Variants of a minibinder against a bacterial sensory box histidine kinase/response regulator

The target was a bacterial sensory box histidine kinase/response regulator.

Target sequence: MPNKPLKIMLIDDEDIVGKRLKPALEKTGDLVETFQDGEQALARFNEMPFDIVVTDIRMEKMDGIEILEKVLARSSTTKVIIITGYATVEIAREALSKGAFDFIAKPFKPVDLREIIKRASKELGC

Starting binder sequence: PLSDDERRARSFRELLEVRDEARRLGLPAAIWLVTMELEDMREGEVSAQEAEDFLQFAQDYVRASRARQAAEAAQ

A model of the two together, with the target as the first chain:
């Protein structure tokens, strides 16, 4: 029997990111919902659980650290992965200290993100 | 009508042009994601329809960015 599909939330305010990454992540059978607006993403998160949240760190209205904090305040089991356009030690350290599972710097290949997701799913007990 | 292989080849060539324009305009997300699509196409992981759908989206993204930059330059 195949494993239960993961429910993945992907947040980035540039629509081309969701457009390209959603099908790449869904090739393993997982379910991906994409958002350009952090408030809309959090409203959706409150309606149903997600296993994994992948969020860009820098967005115009609500940054990924705020999303991380609000997701983890709602769910102790959801794993949050940060995407960053800047690979600075300070930003990565802050995200990890606040409970992010991992981060990944742009540009990356889909296989790199899928491997982080695979590691996160093992901690979910999937 | 073009075969699926011919459709993919055309889309590949046009995506290279989109990436070149994204580089000229300084559009890092487009450069990154078009490169990802091109790599997946080389590995045989993209259907003709998927390639055409993304090509249209990437062309529209770059055209919108170009128009925005041109409007800013005219101020």
């Amino acid at each position: 029997m195949p494993n239960k599909p993961l429910k993945i939330m992907l947040i980035d305010d540039e629509d081309i990111v969701g457009k390209r990454l959603k099908p790449a992540l869904e090739k393993t059978g997982d379910l991906v919902e994409t958002f350009q607006d952090g408030e809309q993403a959090l409203a959706r998160f409150n309606e149903m659980p997600f296993d994994i949240v992948v969020t860009d760190i820098r967005m115009e209205k609500m940054d990924g650290i705020e999303i991380l904090e609000k997701v983890l305040a709602r769910s102790s089991t959801t794993k949050v992965i940060i995407i960053t356009g800047y690979a600075t030690v300070e930003i990565a350290r802050e995200a990890l200290s606040k409970g992010a599972f991992d981060f990944i710097a742009k540009p990356f290949k889909p296989v790199d993100l899928r491997e982080i997701i695979k590691r996160a799913s093992k901690e979910l007990g999937c | 009508p073009l075969s699926d292989d011919e459709r993919r080849a055309r889309s590949f060539r046009e995506l290279l042009e989109v990436r070149d324009e994204a580089r000229r305009l300084g559009l890092p997300a487009a450069i990154w994601l078009v490169t990802m699509e091109l790599e997946d196409m080389r590995e045989g992981e993209v259907s003709a329809q998927e390639a055409e759908d993304f090509l249209q989206f990437a062309q529209d993204y770059v055209r919108a960015s170009r128009a925005r930059q041109a409007a800013e330059a005219a101020q």

All structures and binding outcomes described here were predicted computationally, and none was measured.

The first variant changed tryptophan 32 to tyrosine in the binder's second helix. The starting design could not be placed reliably on the target, so none of its residues had assignable contacts. The change was predicted to harm binding. The variant's placement was also uncertain, leaving the cause unclear.

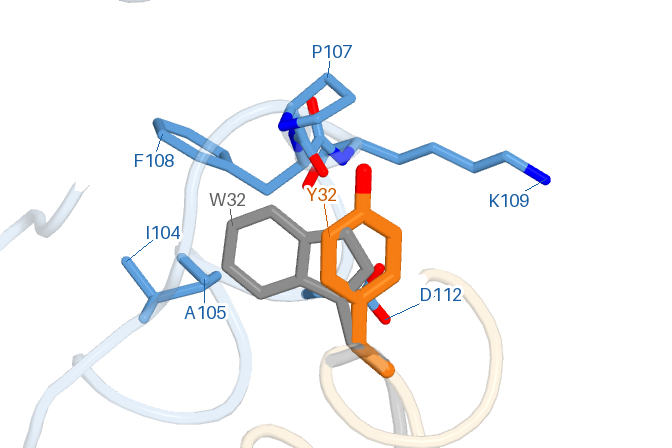
Tryptophan 32 to tyrosine, with the old binder overlaid on the new pose, the old side chain gray, the new one orange, and target residues including Pro107, Phe108 and Lys109 blue. These views use one predicted model apiece and draw its polar contacts as dashes; some don't hold up in repeat predictions, and the text doesn't count them.

In the same helix, leucine 33 was changed to glutamate. This left predicted binding about where it had been, and the starting design was retained. No dependable contacts showed why a charge in place of a hydrophobic side chain mattered so little.

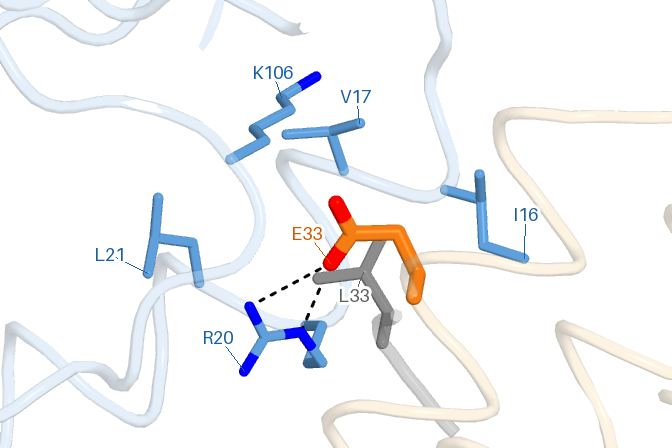
Leucine 33 to glutamate, near target Ile16, Val17 and Arg20.

The next variant paired tryptophan 32 to tyrosine with glutamate 37 to glutamine, which removed a charge from the second helix. With both present, the binder's modelled hold was looser than that of the starting design. The pose remained unresolved, and because the tyrosine had already done worse alone, the glutamine's effect was unknown.

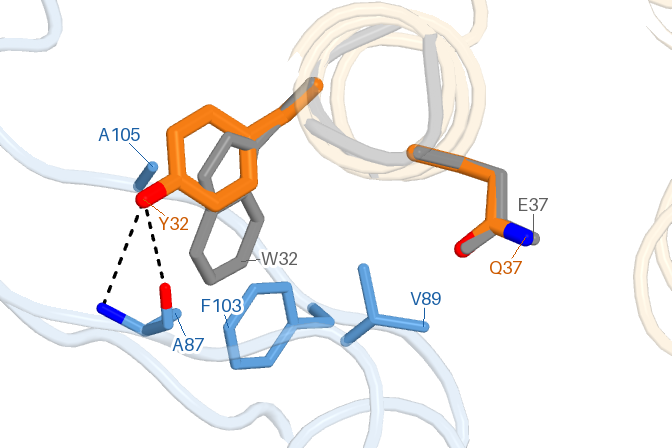
Tryptophan 32 to tyrosine and glutamate 37 to glutamine, overlaid in the new pose with target Ala87, Val89 and Phe103.

Tryptophan 32 was then changed to methionine, a flexible, nonaromatic residue. The computed verdict, relative to the starting design, was destabilizing for binding. No reliable interface emerged, although the losses with both tyrosine and methionine suggested a preference for the large indole ring.

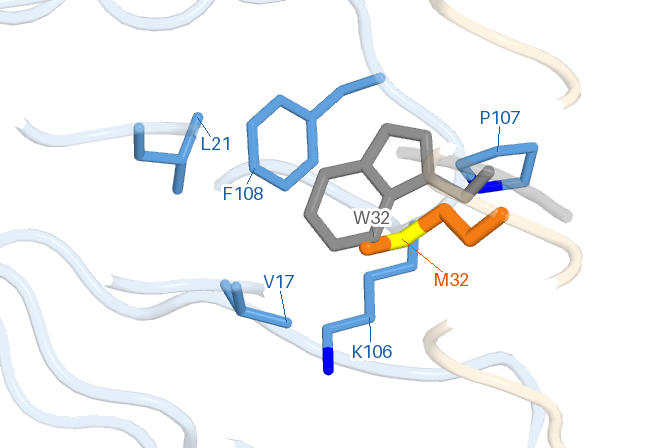
Tryptophan 32 to methionine, near target Lys106, Pro107 and Phe108.

In the third helix of the starting design, phenylalanine 54 was changed to asparagine. This was detrimental to predicted binding. A small amide offers much less nonpolar surface than a phenyl ring, but there was no trustworthy pose against which to check that explanation.

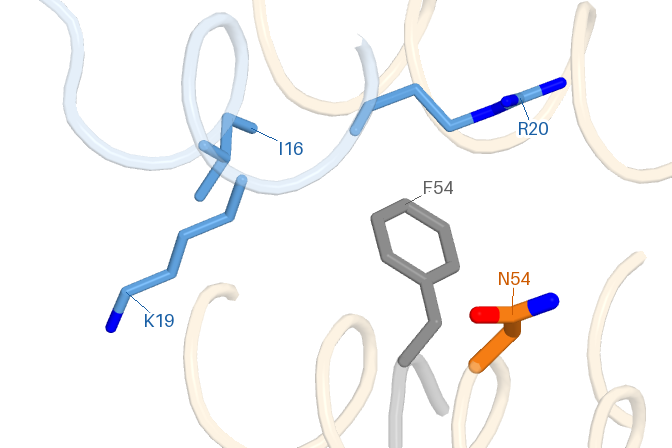
Phenylalanine 54 to asparagine, near target Ile16, Lys19 and Arg20.

Another variant changed leucine 33 to aspartate, which pushed predicted binding below that of the starting design. Its contacts were uncertain. Since glutamate had been tolerated, aspartate's shorter reach or poorer fit to a helix was a likelier cause than charge alone.

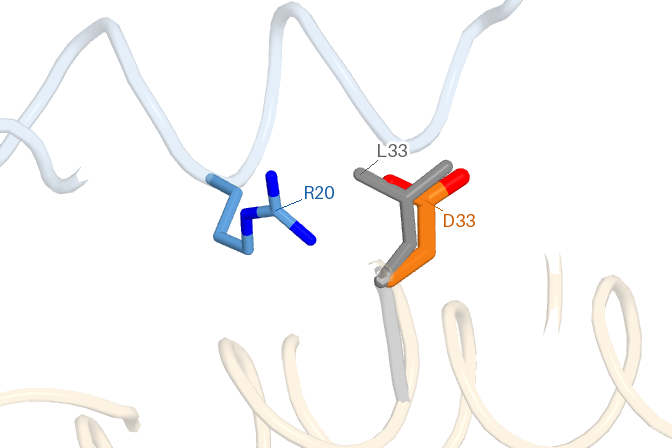
Leucine 33 to aspartate, overlaid in the new pose with target Arg20.

Leucine 33 to tyrosine was next combined with methionine 36 to arginine, about one helical turn away. Given this pair, the binder was expected to hold the target more loosely than the starting design. Without a settled pose, the effects of added bulk and added charge could not be told apart.

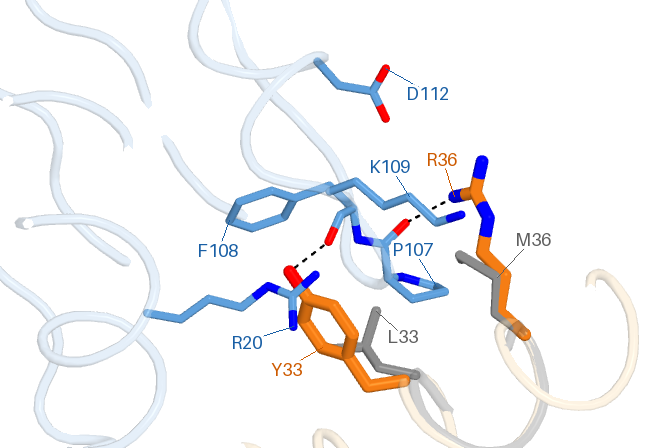
Leucine 33 to tyrosine and methionine 36 to arginine, overlaid in the new pose with target Arg20, Phe108 and Asp112.

Glutamate 37 to methionine replaced an acidic side chain of the starting design with a nonpolar one. The prediction classed it as destabilizing for binding. Neither design had contacts firm enough to explain the difference.

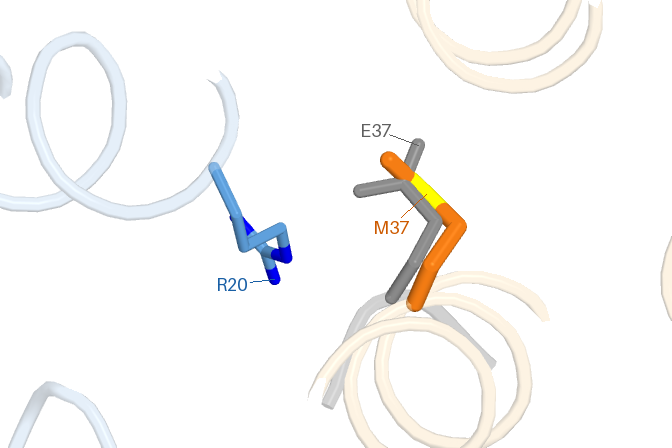
Glutamate 37 to methionine, near target Arg20.

Phenylalanine 54 to tryptophan enlarged an aromatic side chain in the third helix. For modelled binding, this was unfavorable. Both a smaller and a larger residue had now fallen behind phenylalanine in the starting design, though the uncertain placement offered no structural reason.

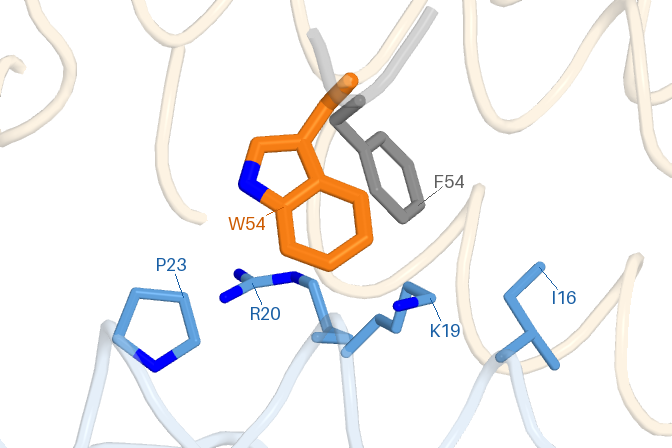
Phenylalanine 54 to tryptophan, near target Ile16, Lys19, Arg20 and Pro23.

The following variant changed glutamate 45 to histidine in a loop and tyrosine 61 to leucine in the third helix. Together they moved predicted binding downward from the starting design. The complex was poorly defined, and neither change could be singled out.

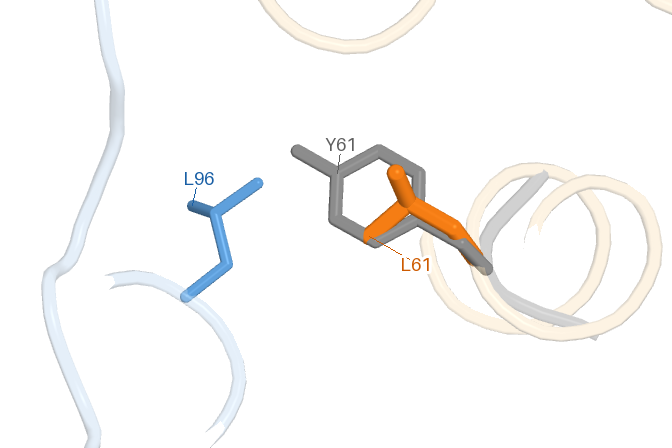
Tyrosine 61 to leucine, overlaid in the new pose with target Leu96.

Alanine 29 to arginine, in the second helix, was tested with alanine 58 to glutamate, in the third. With these in place the computed hold loosened, and the starting design remained the best design so far. A long, charged side chain may have fitted badly at either site, but no reliable contacts confirmed this.

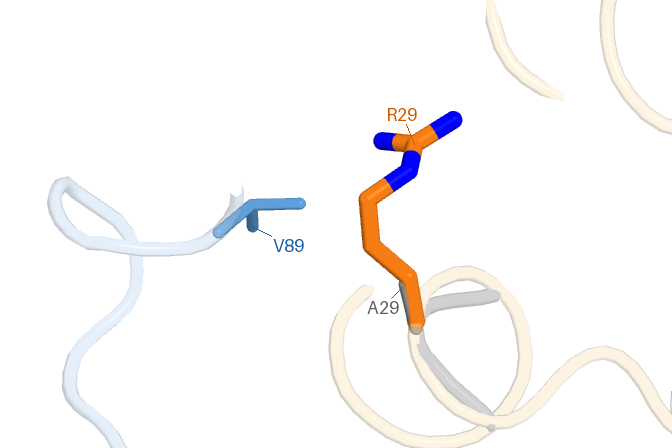
Alanine 29 to arginine, overlaid in the new pose with target Val89.

Farther along the third helix, alanine 64 was changed to arginine. The change was judged strongly stabilizing for predicted binding, and this variant became the best design so far. The binder now took a well-defined position, with its Arg64 forming a salt bridge to target Asp15. Arginine supplies reach and a positive charge that alanine lacks, and the pairing probably helped anchor the helix in one orientation.

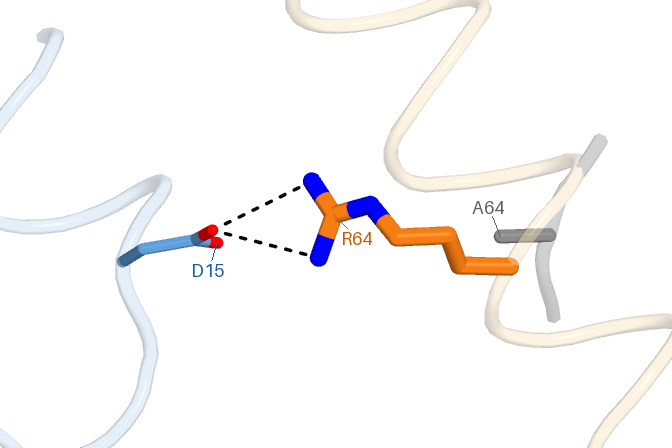
Alanine 64 to arginine, near target Asp15.

With Arg64 carried forward, glutamate 37 was changed to alanine and phenylalanine 57 to tyrosine. Binder Glu37 had formed a salt bridge with target Arg20, while Phe57, in the third helix, had rested against target Asp15, Ile16 and Lys19. The pair was very harmful to predicted binding and was not kept. The binder could no longer be placed reliably. Lost contact with Arg20, a hydroxyl added to a packing surface, or both could have been responsible.

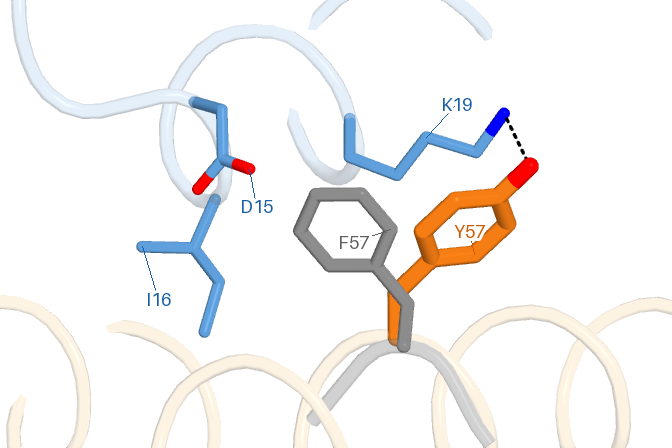
Phenylalanine 57 to tyrosine, near target Asp15, Ile16 and Lys19.

The Arg64 design next received methionine 36 to threonine and glutamine 56 to aspartate. Binder Met36 had lain against target Arg20, Leu21 and Pro110, whereas Gln56, in the third helix, had made no consistent contact. The changes pushed predicted binding upward, and both entered the best design so far.

Binder Thr36 gave up Leu21 but still touched Pro110, and it formed hydrogen bonds with target Arg20, including through the backbone. Binder Glu37 also gained packing against Arg20, while Asp56 found no lasting partner on the target. A compact polar residue at position 36 plausibly let the arginine settle more favorably against the helix, although neither change was tested alone.

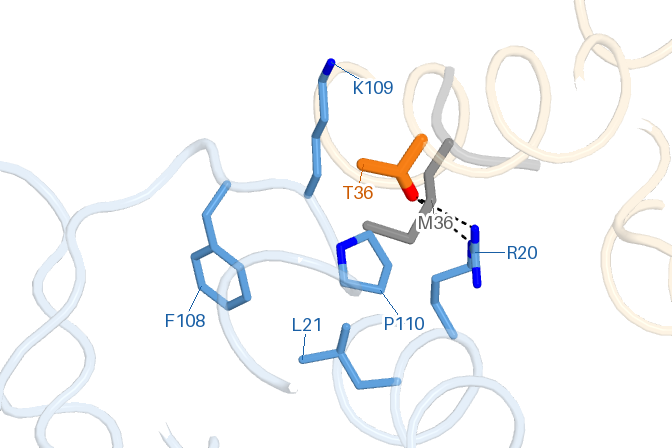
Methionine 36 to threonine, near target Arg20, Leu21 and Pro110.

Glutamate 39 to valine, in the second helix, was then combined with phenylalanine 54 to tryptophan. Binder Glu39 had only grazed target Lys109, and Phe54 had packed against target Ile16, Lys19 and Arg20. With both changes present, the modelled hold stayed about the same, and neither was adopted. Trp54 covered the same target residues, Val39 made no steady contact, and binder Glu45 lost its backbone hydrogen bond to target Lys27. The larger ring apparently added little, though opposing effects may have cancelled.

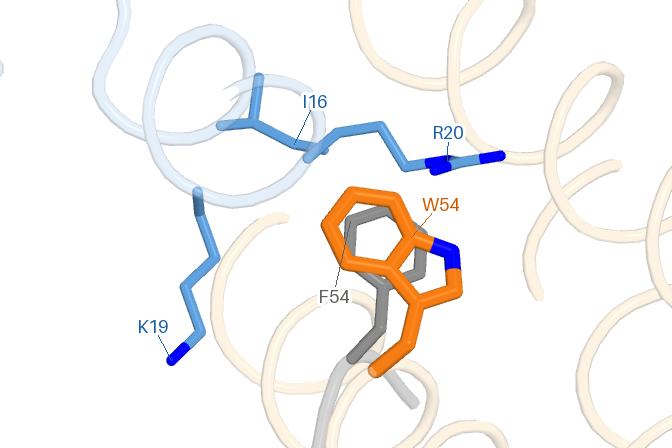
Phenylalanine 54 to tryptophan, near target Ile16, Lys19 and Arg20.

Glutamate 37 to aspartate shortened a binder side chain that had both packed against target Arg20 and formed a salt bridge with it. Against the best design so far, the computed verdict was severely destabilizing for binding, and the pose became uncertain. Negative charge alone was evidently insufficient. Aspartate, one methylene shorter, may have been unable to lie along the arginine, and it is also less favorable in a helix.

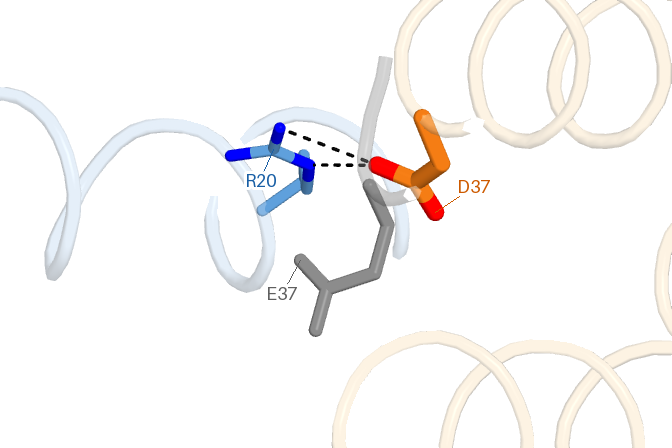
Glutamate 37 to aspartate, near target Arg20.

Phenylalanine 57 to tyrosine was then tested alone on the best design so far, where the phenyl ring touched target Asp15, Ile16 and Lys19. It proved harmful to predicted binding and was set aside. Tyr57 kept only the contact with Lys19, and binder Phe54 lost its own contact with that lysine. Accommodating the hydroxyl probably shifted the ring away from Asp15 and the nonpolar Ile16.

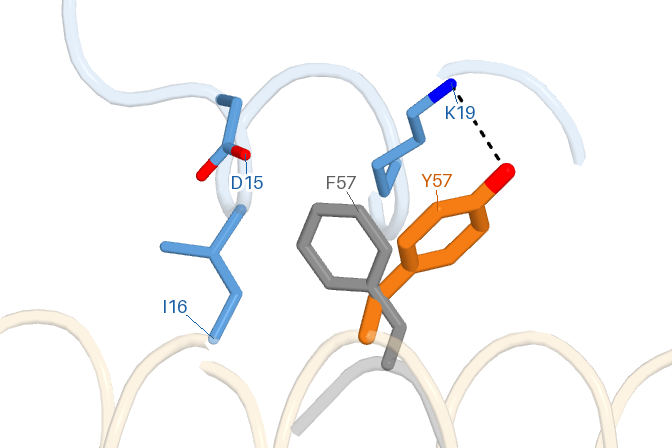
Phenylalanine 57 to tyrosine, near target Asp15, Ile16 and Lys19.

Glutamate 37 to methionine was applied to the design carrying Thr36, Asp56 and Arg64, in which Glu37 packed and paired its charge with target Arg20. The change raised predicted binding and was kept. Met37 still lay against Arg20 but formed no salt bridge, and binder Phe54 lost contact with target Lys19.

Arginine has a hydrocarbon stem as well as a charged tip, and a long, flexible methionine can pack along it. Reach therefore seemed to matter more than charge, consistent with the losses for aspartate and for the pair that included alanine. Methionine had been unfavorable in the starting design, as had the pair that included glutamine, so the benefit probably required an interface already organized by the retained changes.

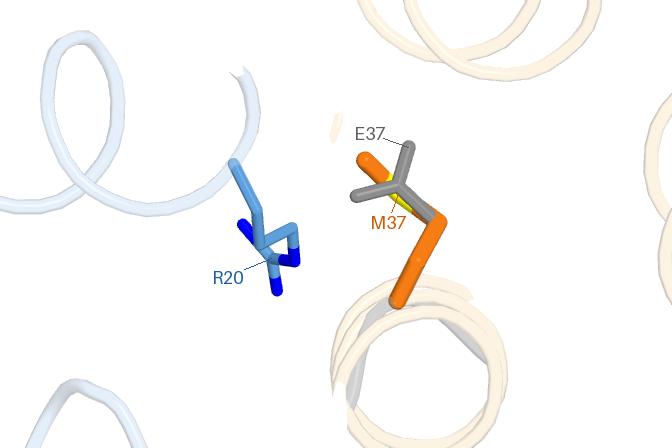
Glutamate 37 to methionine, near target Arg20.

On the Met37 design, phenylalanine 54 was changed to glutamate. The ring had been in contact with target Ile16 and Arg20. With glutamate present, the predicted hold loosened sharply, and the change was rejected. No reliable pose remained. Any attraction to the nearby basic target residues apparently failed to replace aromatic packing, in line with the earlier loss with asparagine.

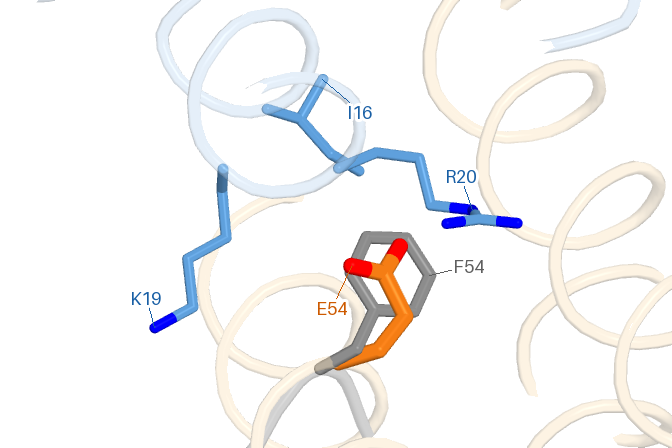
Phenylalanine 54 to glutamate, with the variant overlaid on the earlier pose beside target Ile16, Lys19 and Arg20.

The best design overall carried methionine 36 to threonine, glutamate 37 to methionine, glutamine 56 to aspartate and alanine 64 to arginine. It was predicted to bind far better than the starting design, with a confidently modelled interface.

Final binder sequence: PLSDDERRARSFRELLEVRDEARRLGLPAAIWLVTTMLEDMREGEVSAQEAEDFLDFAQDYVRRSRARQAAEAAQ

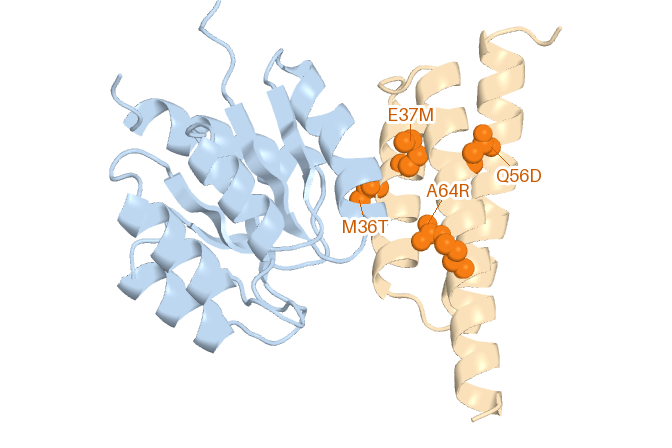
The final complex, with the target pale blue, the binder pale orange and the side chains that differ from the start shown as orange spheres.

Overall, the predictions favored nonpolar packing around target Ile16 and Arg20, bordered by complementary polar groups. In the binder's second helix, Leu33 covered target Ile16, Val17 and Arg20, and Ala29 touched target Glu14. Binder Trp32 lay on the target loop from Lys106 to Phe108 and hydrogen-bonded to the backbone of Phe108. Target Arg20 was best served by a compact hydrogen-bonding residue at binder position 36 and a long nonpolar one at 37, with binder Asp40 supplying a salt bridge.

In the third helix, the predictions favored phenyl rings at positions 54 and 57 against target Ile16, and a long, positive side chain at 64 opposite target Asp15, which gave the clearest gain. Binder Tyr61 added packing against target Glu14 and Ile16 and a hydrogen bond to Glu14. Binder Glu45 and Glu50 engaged target Lys27 through a backbone hydrogen bond and a salt bridge, respectively.

The predictions disfavored tyrosine or methionine at binder position 32, aspartate at 33 or 37, asparagine or glutamate at 54, and an added hydroxyl at 57, while a larger ring at 54 brought no advantage. Preferences seen only before the binder had a defined pose were less secure, since the same methionine at position 37 lowered predicted binding in that setting and raised it once the interface was established.